Fitting a helical minibinder to an exposed sheet

How does a bundle of helices hold on to the face of a sheet? Greasy side chains have to fit closely enough to exclude water, while any polar group buried with them needs a new partner. That was the problem posed by our target, a glyoxalase/fosfomycin resistance/dioxygenase domain-containing protein from Paenibacillaceae. Every structure and outcome here was computed, and none has been confirmed by experiment.

The target sequence was: MSEQQSKINSPISGGVPAVFVHVKDLKLSIQWYSHLLGLSATDTNPSTFYIFRLENGANIFLVQSNEVTPSPHVLFSLPTPNLEQALQFFEQNLIEIVKEDEETIHFKDPDGNIVMACNI

The starting binder, 89 residues long, was: MSAKERVLEALEKADTPEEMEKVLGSVFYIEIRKQSGGKGDPSYDRRMAKLFARHVISTRPKKEMLEFLAGTLQDEDTAEQALAYLLSQ

Co-folded model of the target and the binder:
């Protein structure tokens, strides 16, 4: 049998155009996520939101919020071509690691949102 | 009135989610283009601004939308571009 036997008609596509990440300190989170993603820090000082355009066309919106209640579970994932290098990066930069295995590393952003690095 | 005040007034007078989305989406589009340095596909960025405007509308009362928008419009150049874009829609 082929790798896909049938496709059910649906008006929903399989993309994820945006994730909205609520943060308490937008300036700090912009710097933190810029560093995580290997981007230069912005010269601007936005006060309400900031958008990261990812290589796959998805977007991360950082949204200034008065309160943030992080989920105890992974909010979203980001690819890494090398988990060993990613682990070294997290350790060198004192990024809190929640757990890791052969294919993933779970870590926290400044608000306690859990993000997963994965080798896809 | 300043460009910022005119944009805020447009949001304050908006009575429907569609009207609020038009004002918010116009401002967010201009800010997204500014943050990206004008790179990327403007058509895609317009759609992202619309989606973000819907998120802002769905997560807070109108008073907080006005505060959020006022904070987004940090400088007069951004406000002038946002007003011009809004009026062109």
């Amino acid at each position: 049998m082929s790798e896909q036997q049938s496709k059910i008609n649906s008006p929903i596509s399989g993309g994820v155009p945006a994730v909205f990440v609520h943060v308490k300190d937008l300036k700090l989170s912009i710097q933190w996520y810029s560093h995580l993603l290997g981007l230069s820090a912005t010269d601007t000082n936005p006060s309400t939101f900031y958008i990261f355009r990812l290589e796959n066309g998805a977007n991360i919106f950082l949204v200034q919020s008065n309160e943030v209640t992080p989920s105890p579970h992974v909010l979203f994932s980001l690819p890494t071509p090398n988990l060993e290098q990613a682990l070294q990066f997290f350790e060198q930069n004192l990024i809190e690691i929640v757990k890791e295995d052969e294919e993933t590393i779970h870590f926290k952003d400044p608000d306690g949102n859990i993000v997963m690095a994965c080798n896809i | 009135m300043s460009a910022k005040e005119r944009v805020l007034e447009a949001l304050e007078k908006a009575d429907t989610p569609e009207e609020m989305e038009k004002v918010l989406g116009s401002v967010f589009y201009i800010e997204i283009r500014k943050q990206s340095g004008g790179k990327g596909d403007p058509s895609y960025d317009r759609r992202m601004a619309k989606l973000f405007a819907r998120h802002v509308i769905s997560t807070r009362p109108k008073k907080e939308m006005l505060e959020f928008l006022a904070g987004t419009l940090q400088d007069e150049d951004t406000a002038e571009q946002a007003l011009a874009y809004l009026l062109s829609q």

The binder laid its second, third and fourth helices against the target's strand residues F20, F49, I51, F61 and V63, with polar contacts around them. Each mutant was made from the best design so far and compared with it.

We begin with K to R at binder position 39 and Y to F at position 44. K39 grazed target R53, while Y44 hydrogen-bonded to target N59 and the backbone of G57. The binder bearing these mutations was predicted to engage the target less tightly than the starting design. R39 still only grazed R53, and F44, lacking the hydroxyl, rested against target P17. Binder H55 also lost its contacts with target F20 and H22, so the cost may have arisen away from either mutation.

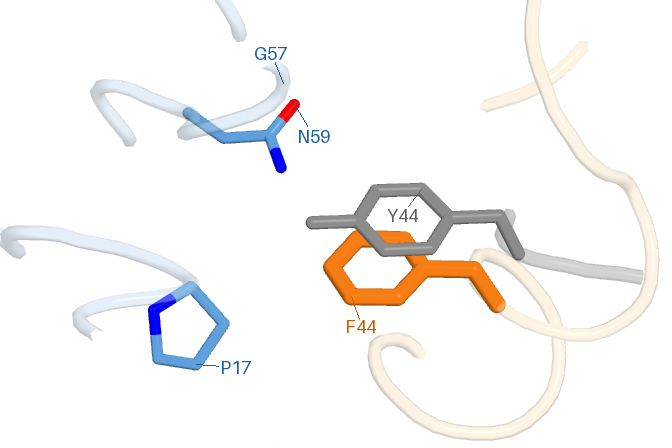
Y to F at position 44 near target P17, G57 and N59, with the old side chain gray, the new one orange and target residues blue. In every panel, a dashed line is a polar contact in that particular model; some don't hold up in repeat predictions, and the text doesn't count them.

Next came Y to R at position 44 and H to V at position 55. Binder H55 had packed against target F20 and hydrogen-bonded to H22. This mutant was predicted to show weaker binding than the starting design. R44 kept the bond to target G57 but lost N59, and V55 hardly reached F20. Valine is short and has no hydrogen-bonding side chain, a plausible cause, though the mutations were not separated.

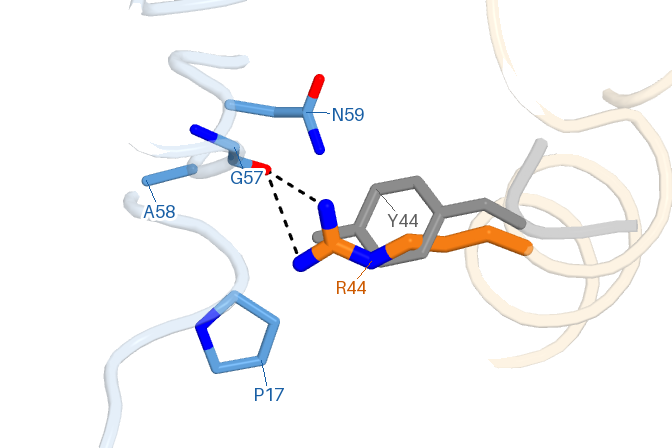
Y to R at position 44, with target P17, G57, A58 and N59.

Now consider F to L at position 52, in the third helix, where the ring lay against target F20, F49, F61 and V63. Given this mutation, the binder was expected to surpass the starting design in binding, and it became the best design so far. L52 gave up V63 but kept the aromatic partners. Perhaps the smaller, more flexible side chain settled more easily among those rings.

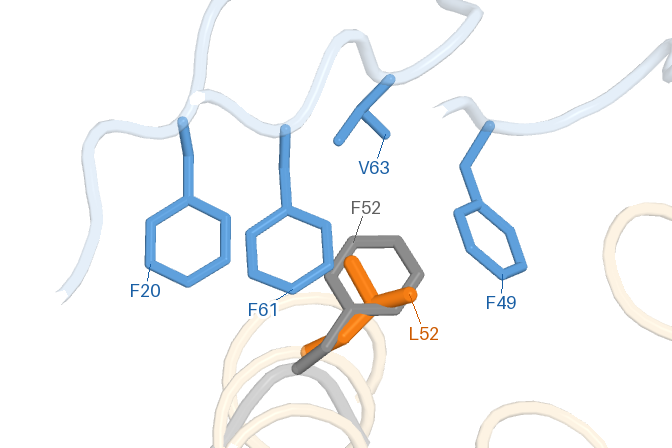
F to L at position 52, with target F20, F49, F61 and V63.

K to Q at position 39 was paired with F to N at position 68. K39 had only brushed target R53, whereas F68 covered T48, F49 and V63. The mutant was predicted to engage the target far less tightly than the best design so far. No reliable bound arrangement emerged. Placing a small polar amide on a greasy patch seems the likelier culprit.

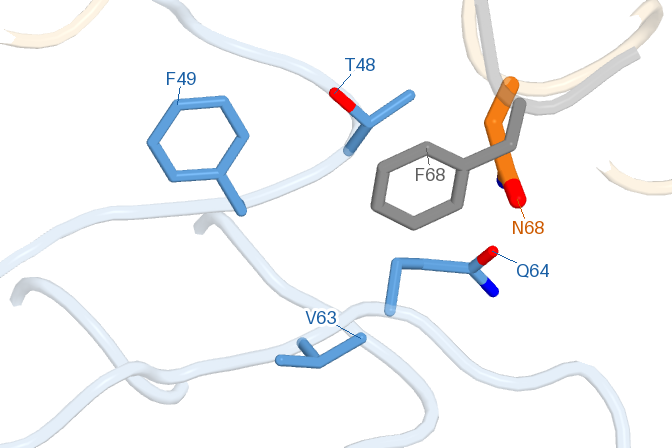
F to N at position 68, overlaid on the earlier design's pose, with target T48, F49, V63 and Q64.

H to I at position 55 was tried alone. The histidine had packed against target F20 and H22 and hydrogen-bonded to the latter. This mutant was predicted to show weaker binding than the best design so far. I55 retained F20 but lost H22 entirely. As with valine, a purely hydrocarbon side chain apparently could not replace a ring that both packs and hydrogen-bonds.

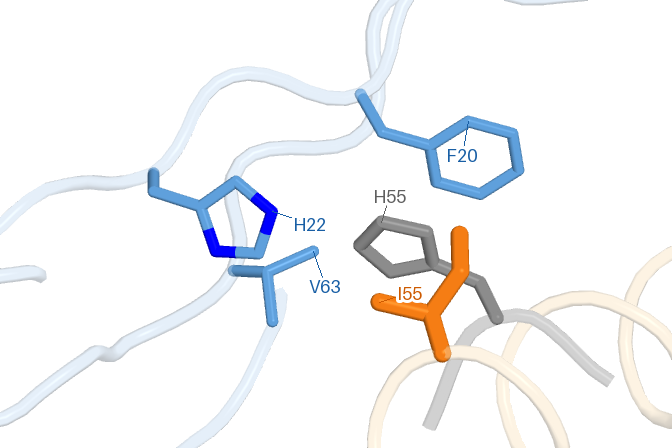
H to I at position 55, with target F20, H22 and V63.

Then came E to K at position 18 and V to A at position 27, both in the second helix and neither in steady contact with the target. Given these mutations, the binder was expected to surpass the best design so far by a wide margin, and both were carried forward. The new residues made no steady contact either. Elsewhere, binder M48 gained target I51 and binder L51 gained P17 and F20, while some other packing was lost. The helices may have settled differently, but the contacts do not really explain the gain.

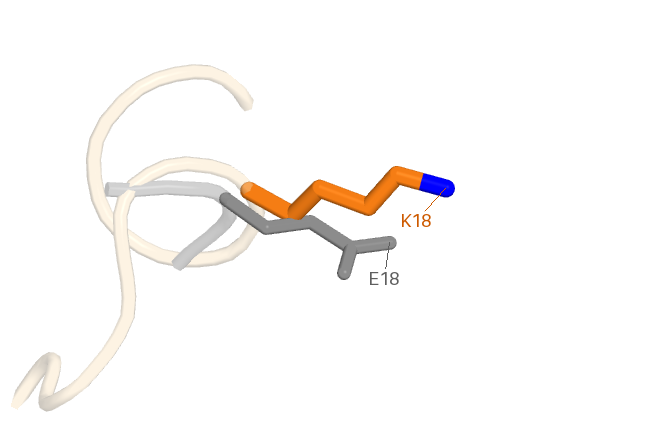
E to K at position 18, with no target residue near enough to draw.

Another mutant combined Y to W at position 44 with L to I at position 52. Y44 had bonded to target G57 and N59, and L52 had packed against F20, F49 and F61. This binder was predicted to engage the target much less tightly than the best design so far. W44 merely skimmed target R53 and N59, and I52 traded F20 for target I51. Isoleucine branches close to the backbone and may have fitted poorly, though the bulky tryptophan could share the blame.

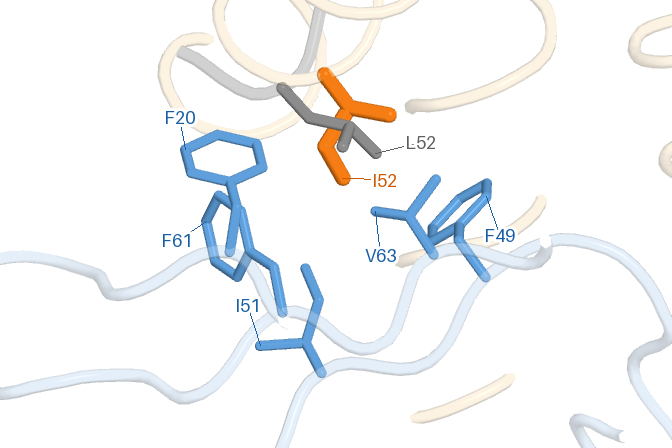
L to I at position 52, with target F20, F49, I51, F61 and V63.

Take Q to R at position 35. This glutamine hydrogen-bonded to the backbone of target F49 and I51 and leaned on Y50. The mutant was predicted to show far weaker binding than the best design so far. R35 packed against target P46 and Y50, but the backbone bonds were gone. An amide can both donate and accept hydrogen bonds along a strand, whereas arginine's side chain only donates and was probably too long.

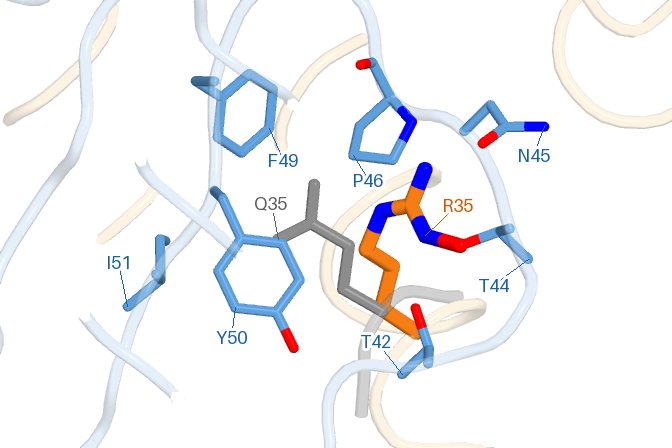
Q to R at position 35, with target residues including P46, F49, Y50 and I51.

L to I at position 66 and Q to K at position 81 altered residues of the fourth and fifth helices that had no steady target contact. Given these mutations, the binder was expected roughly to equal the best design so far in binding, and neither was kept. Both new residues stayed off the interface, which probably explains the indifference.

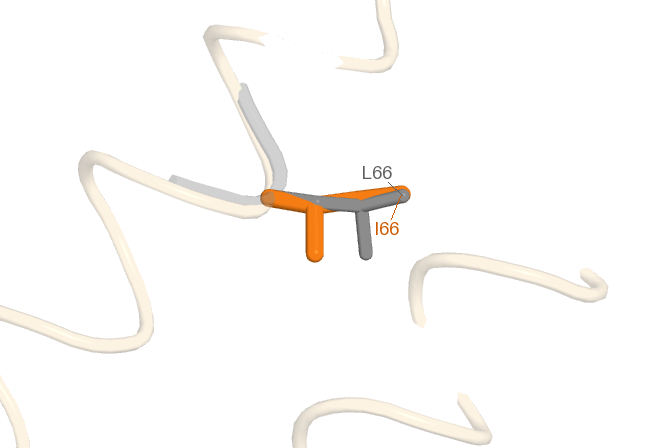
L to I at position 66, with no target residue near enough to draw.

L to F at position 52 put the original ring back where leucine touched target F20, F49 and F61. The binder bearing it was predicted to engage the target less tightly than the best design so far. F52 regained target V63, but binder M48 lost target I51 and N59, and binder L51 lost P17. The larger ring may have held its neighbours away from the sheet.

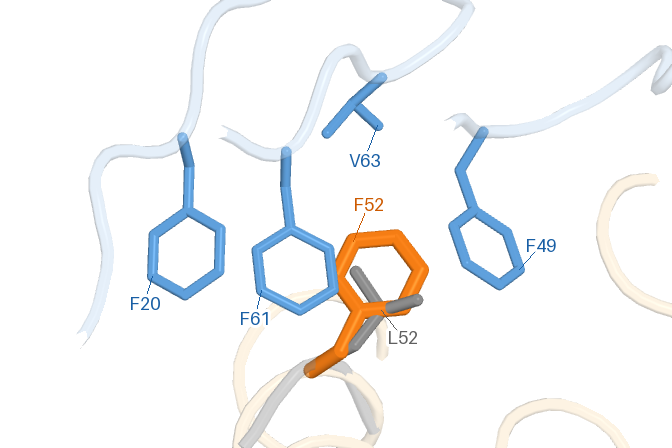
L to F at position 52, with target F20, F49, F61 and V63.

Y to Q at position 44 came with L to W at position 51. Y44 still bonded to target G57 and N59, and binder L51 lay against P17 and F20. This mutant was predicted to show stronger binding than the best design so far, and it took over that role. Q44 scarcely met target N59, while W51 spread over P17, A18 and F61, and binder H55 and T59 gained packing against H22. The broad indole plausibly covered more greasy surface, although its share was not isolated. The tyrosine's hydrogen bonds were apparently dispensable in this setting.

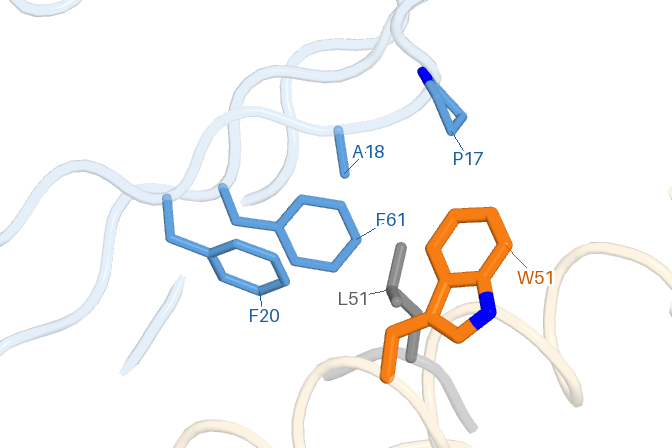
L to W at position 51, with target P17, A18, F20 and F61.

Q to D at position 44 replaced the glutamine that grazed target N59. Given this mutation, the binder was expected to match the best design so far in binding, and glutamine stayed. D44 made no steady contact, suggesting that the position now contributed little.

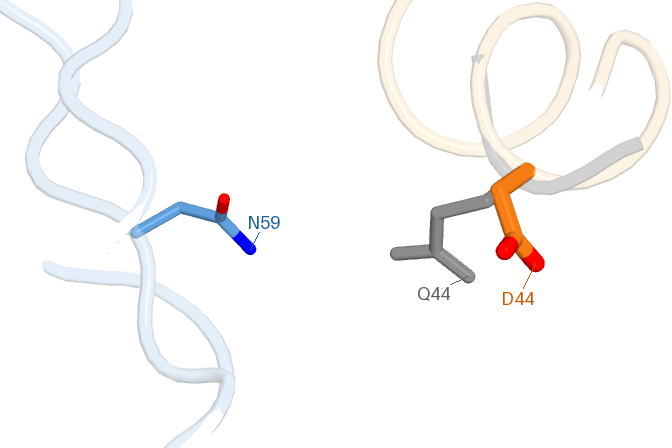
Q to D at position 44, with target N59.

We turn to L to Y at position 52 with T to V at position 59. L52 now packed against target F49 and F61, and binder T59 against H22. The mutant was predicted to engage the target far less tightly than the best design so far. It had no trustworthy pose to inspect. Since phenylalanine had already fared worse than leucine, a ring with an added hydroxyl may have been harder still to bury, though valine could have contributed.

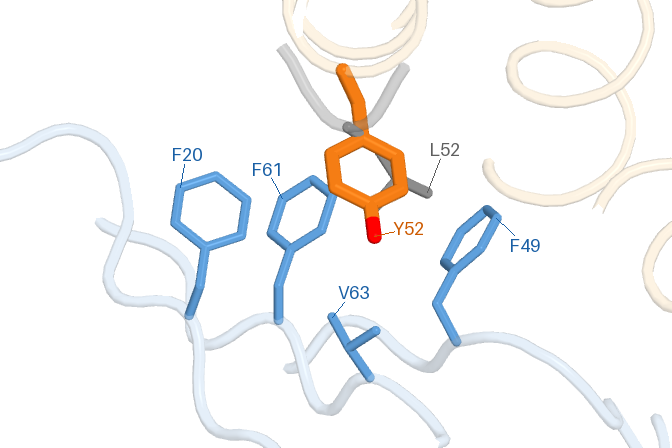
L to Y at position 52, with target F20, F49, F61 and V63.

R to M at position 60 accompanied G to D at position 71. R60, in a binder loop, bonded to the backbone of target Q64, and G71 used its own backbone to bond to S47. This mutant was predicted to show binding on par with the best design so far, and it was not adopted. M60 only brushed target V63, and D71 kept the S47 bond, which needs no particular side chain. The arginine's bond seemed to matter little.

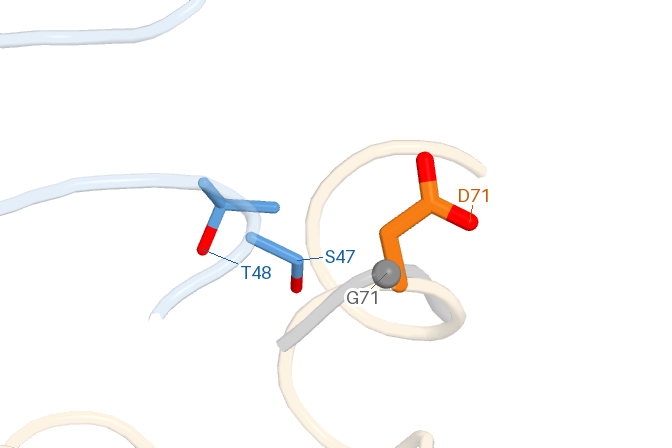
G to D at position 71, with target S47 and T48.

A to L at position 10, away from the target, was combined with R to F at position 60, again replacing the partner of target Q64. Given these mutations, the binder was expected to equal the best design so far in binding, and neither was retained. L10 stayed clear of the target, F60 packed against V63, and binder T59 lost H22. The new packing may simply have offset the losses.

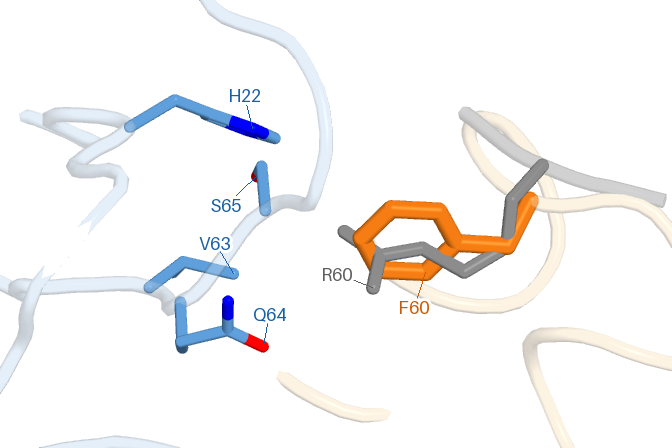
R to F at position 60, with target H22, V63, Q64 and S65.

F to I at position 28 was made with D to Q at position 45. F28 rested on target F49, and D45 formed a salt bridge with R53. The binder bearing both was predicted to engage the target much less tightly than the best design so far. I28 still reached F49, but neutral Q45 hardly met R53, and binder I32 and M48 lost target I51. Losing the charge pair is a likely cause, although the smaller residue at 28 may also have mattered.

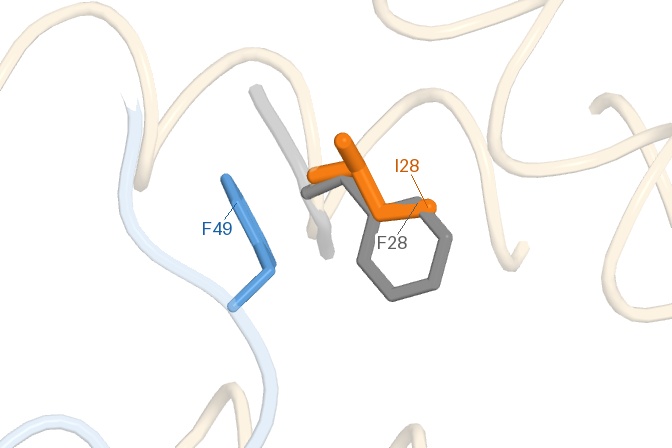
F to I at position 28, with target F49.

D to Q at position 45 also appeared with F to I at position 68, replacing the partner of target R53 and the ring over T48, F49 and V63. This mutant was predicted to show far weaker binding than the best design so far. No dependable pose was found. Isoleucine is greasy but may be too small for that patch, and its effect could not be separated from removing the charge.

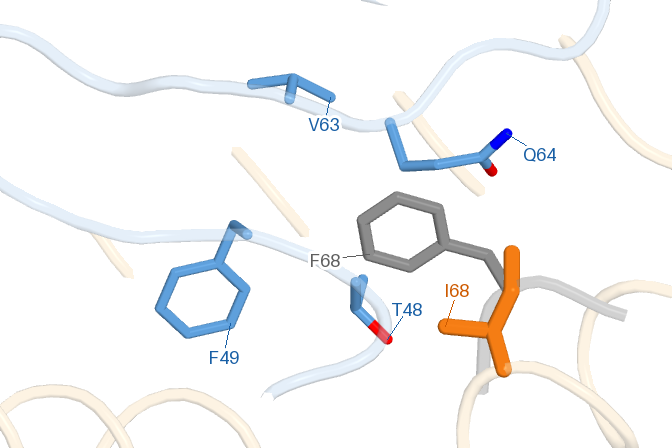
F to I at position 68, with target T48, F49, V63 and Q64.

I to F at position 32 came with M to I at position 48. I32 packed against target F49 and I51, and M48 stretched across target I51, N59 and F61. Given these mutations, the binder was expected to fall short of the best design so far in binding. F32 lay against target I51 and R53, leaving F49, while I48 kept only F61. Both remained hydrophobic, so shape and reach were probably at issue.

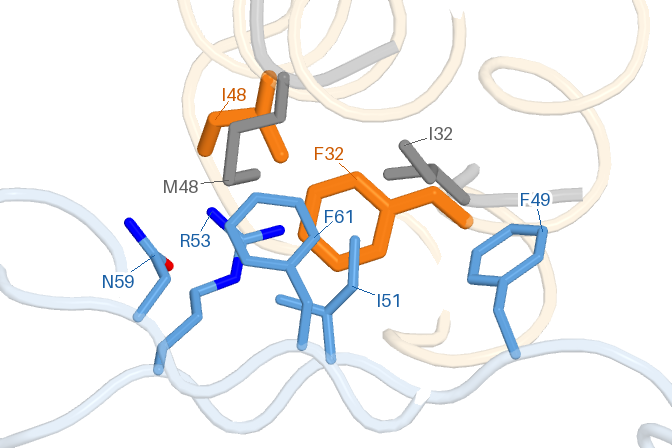
M to I at position 48 and I to F at position 32, with target F49, I51, R53, N59 and F61.

The best design overall carried E to K at position 18, V to A at 27, Y to Q at 44, L to W at 51 and F to L at 52. It was predicted to bind far better than the start, with a confidently modelled interface.

Its sequence was: MSAKERVLEALEKADTPKEMEKVLGSAFYIEIRKQSGGKGDPSQDRRMAKWLARHVISTRPKKEMLEFLAGTLQDEDTAEQALAYLLSQ

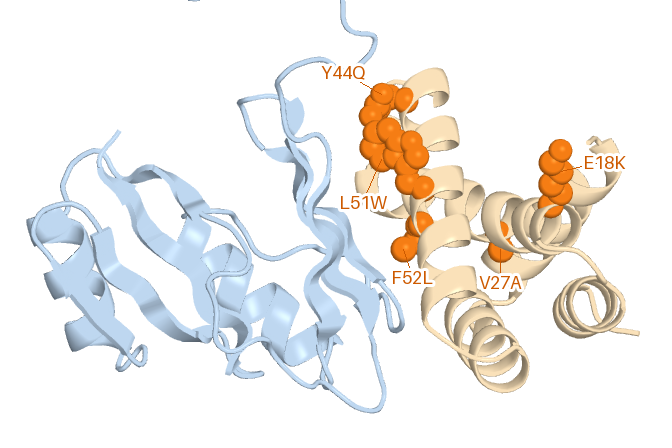
The final complex, with the target pale blue, the binder pale orange and side chains that differ from the start as orange spheres.

So what did this target want? The predictions favored a closely fitted hydrophobic centre, with binder L52 against target F49 and F61, flanked by F28, I32, flexible M48 and the broad rings of W51 and F68. Around it they favored polar partners: Q35 for the target backbone at F49, H55 for H22 and an acid at 45 for R53. The clearest evidence, from single mutations, supported Q35, L52 and H55, while the other preferences rested on paired changes. K18 and A27 helped as a pair for reasons that remained unclear, and positions 60 and 71 seemed tolerant, as did 44 once W51 was present.

The predictions argued against a ring at 52, arginine at 35 and branched hydrocarbons at 55, and less directly against shrinking F68 or neutralizing D45. Above all, they favored side chains that left their neighbours well seated, even over larger ones that touched more of the target.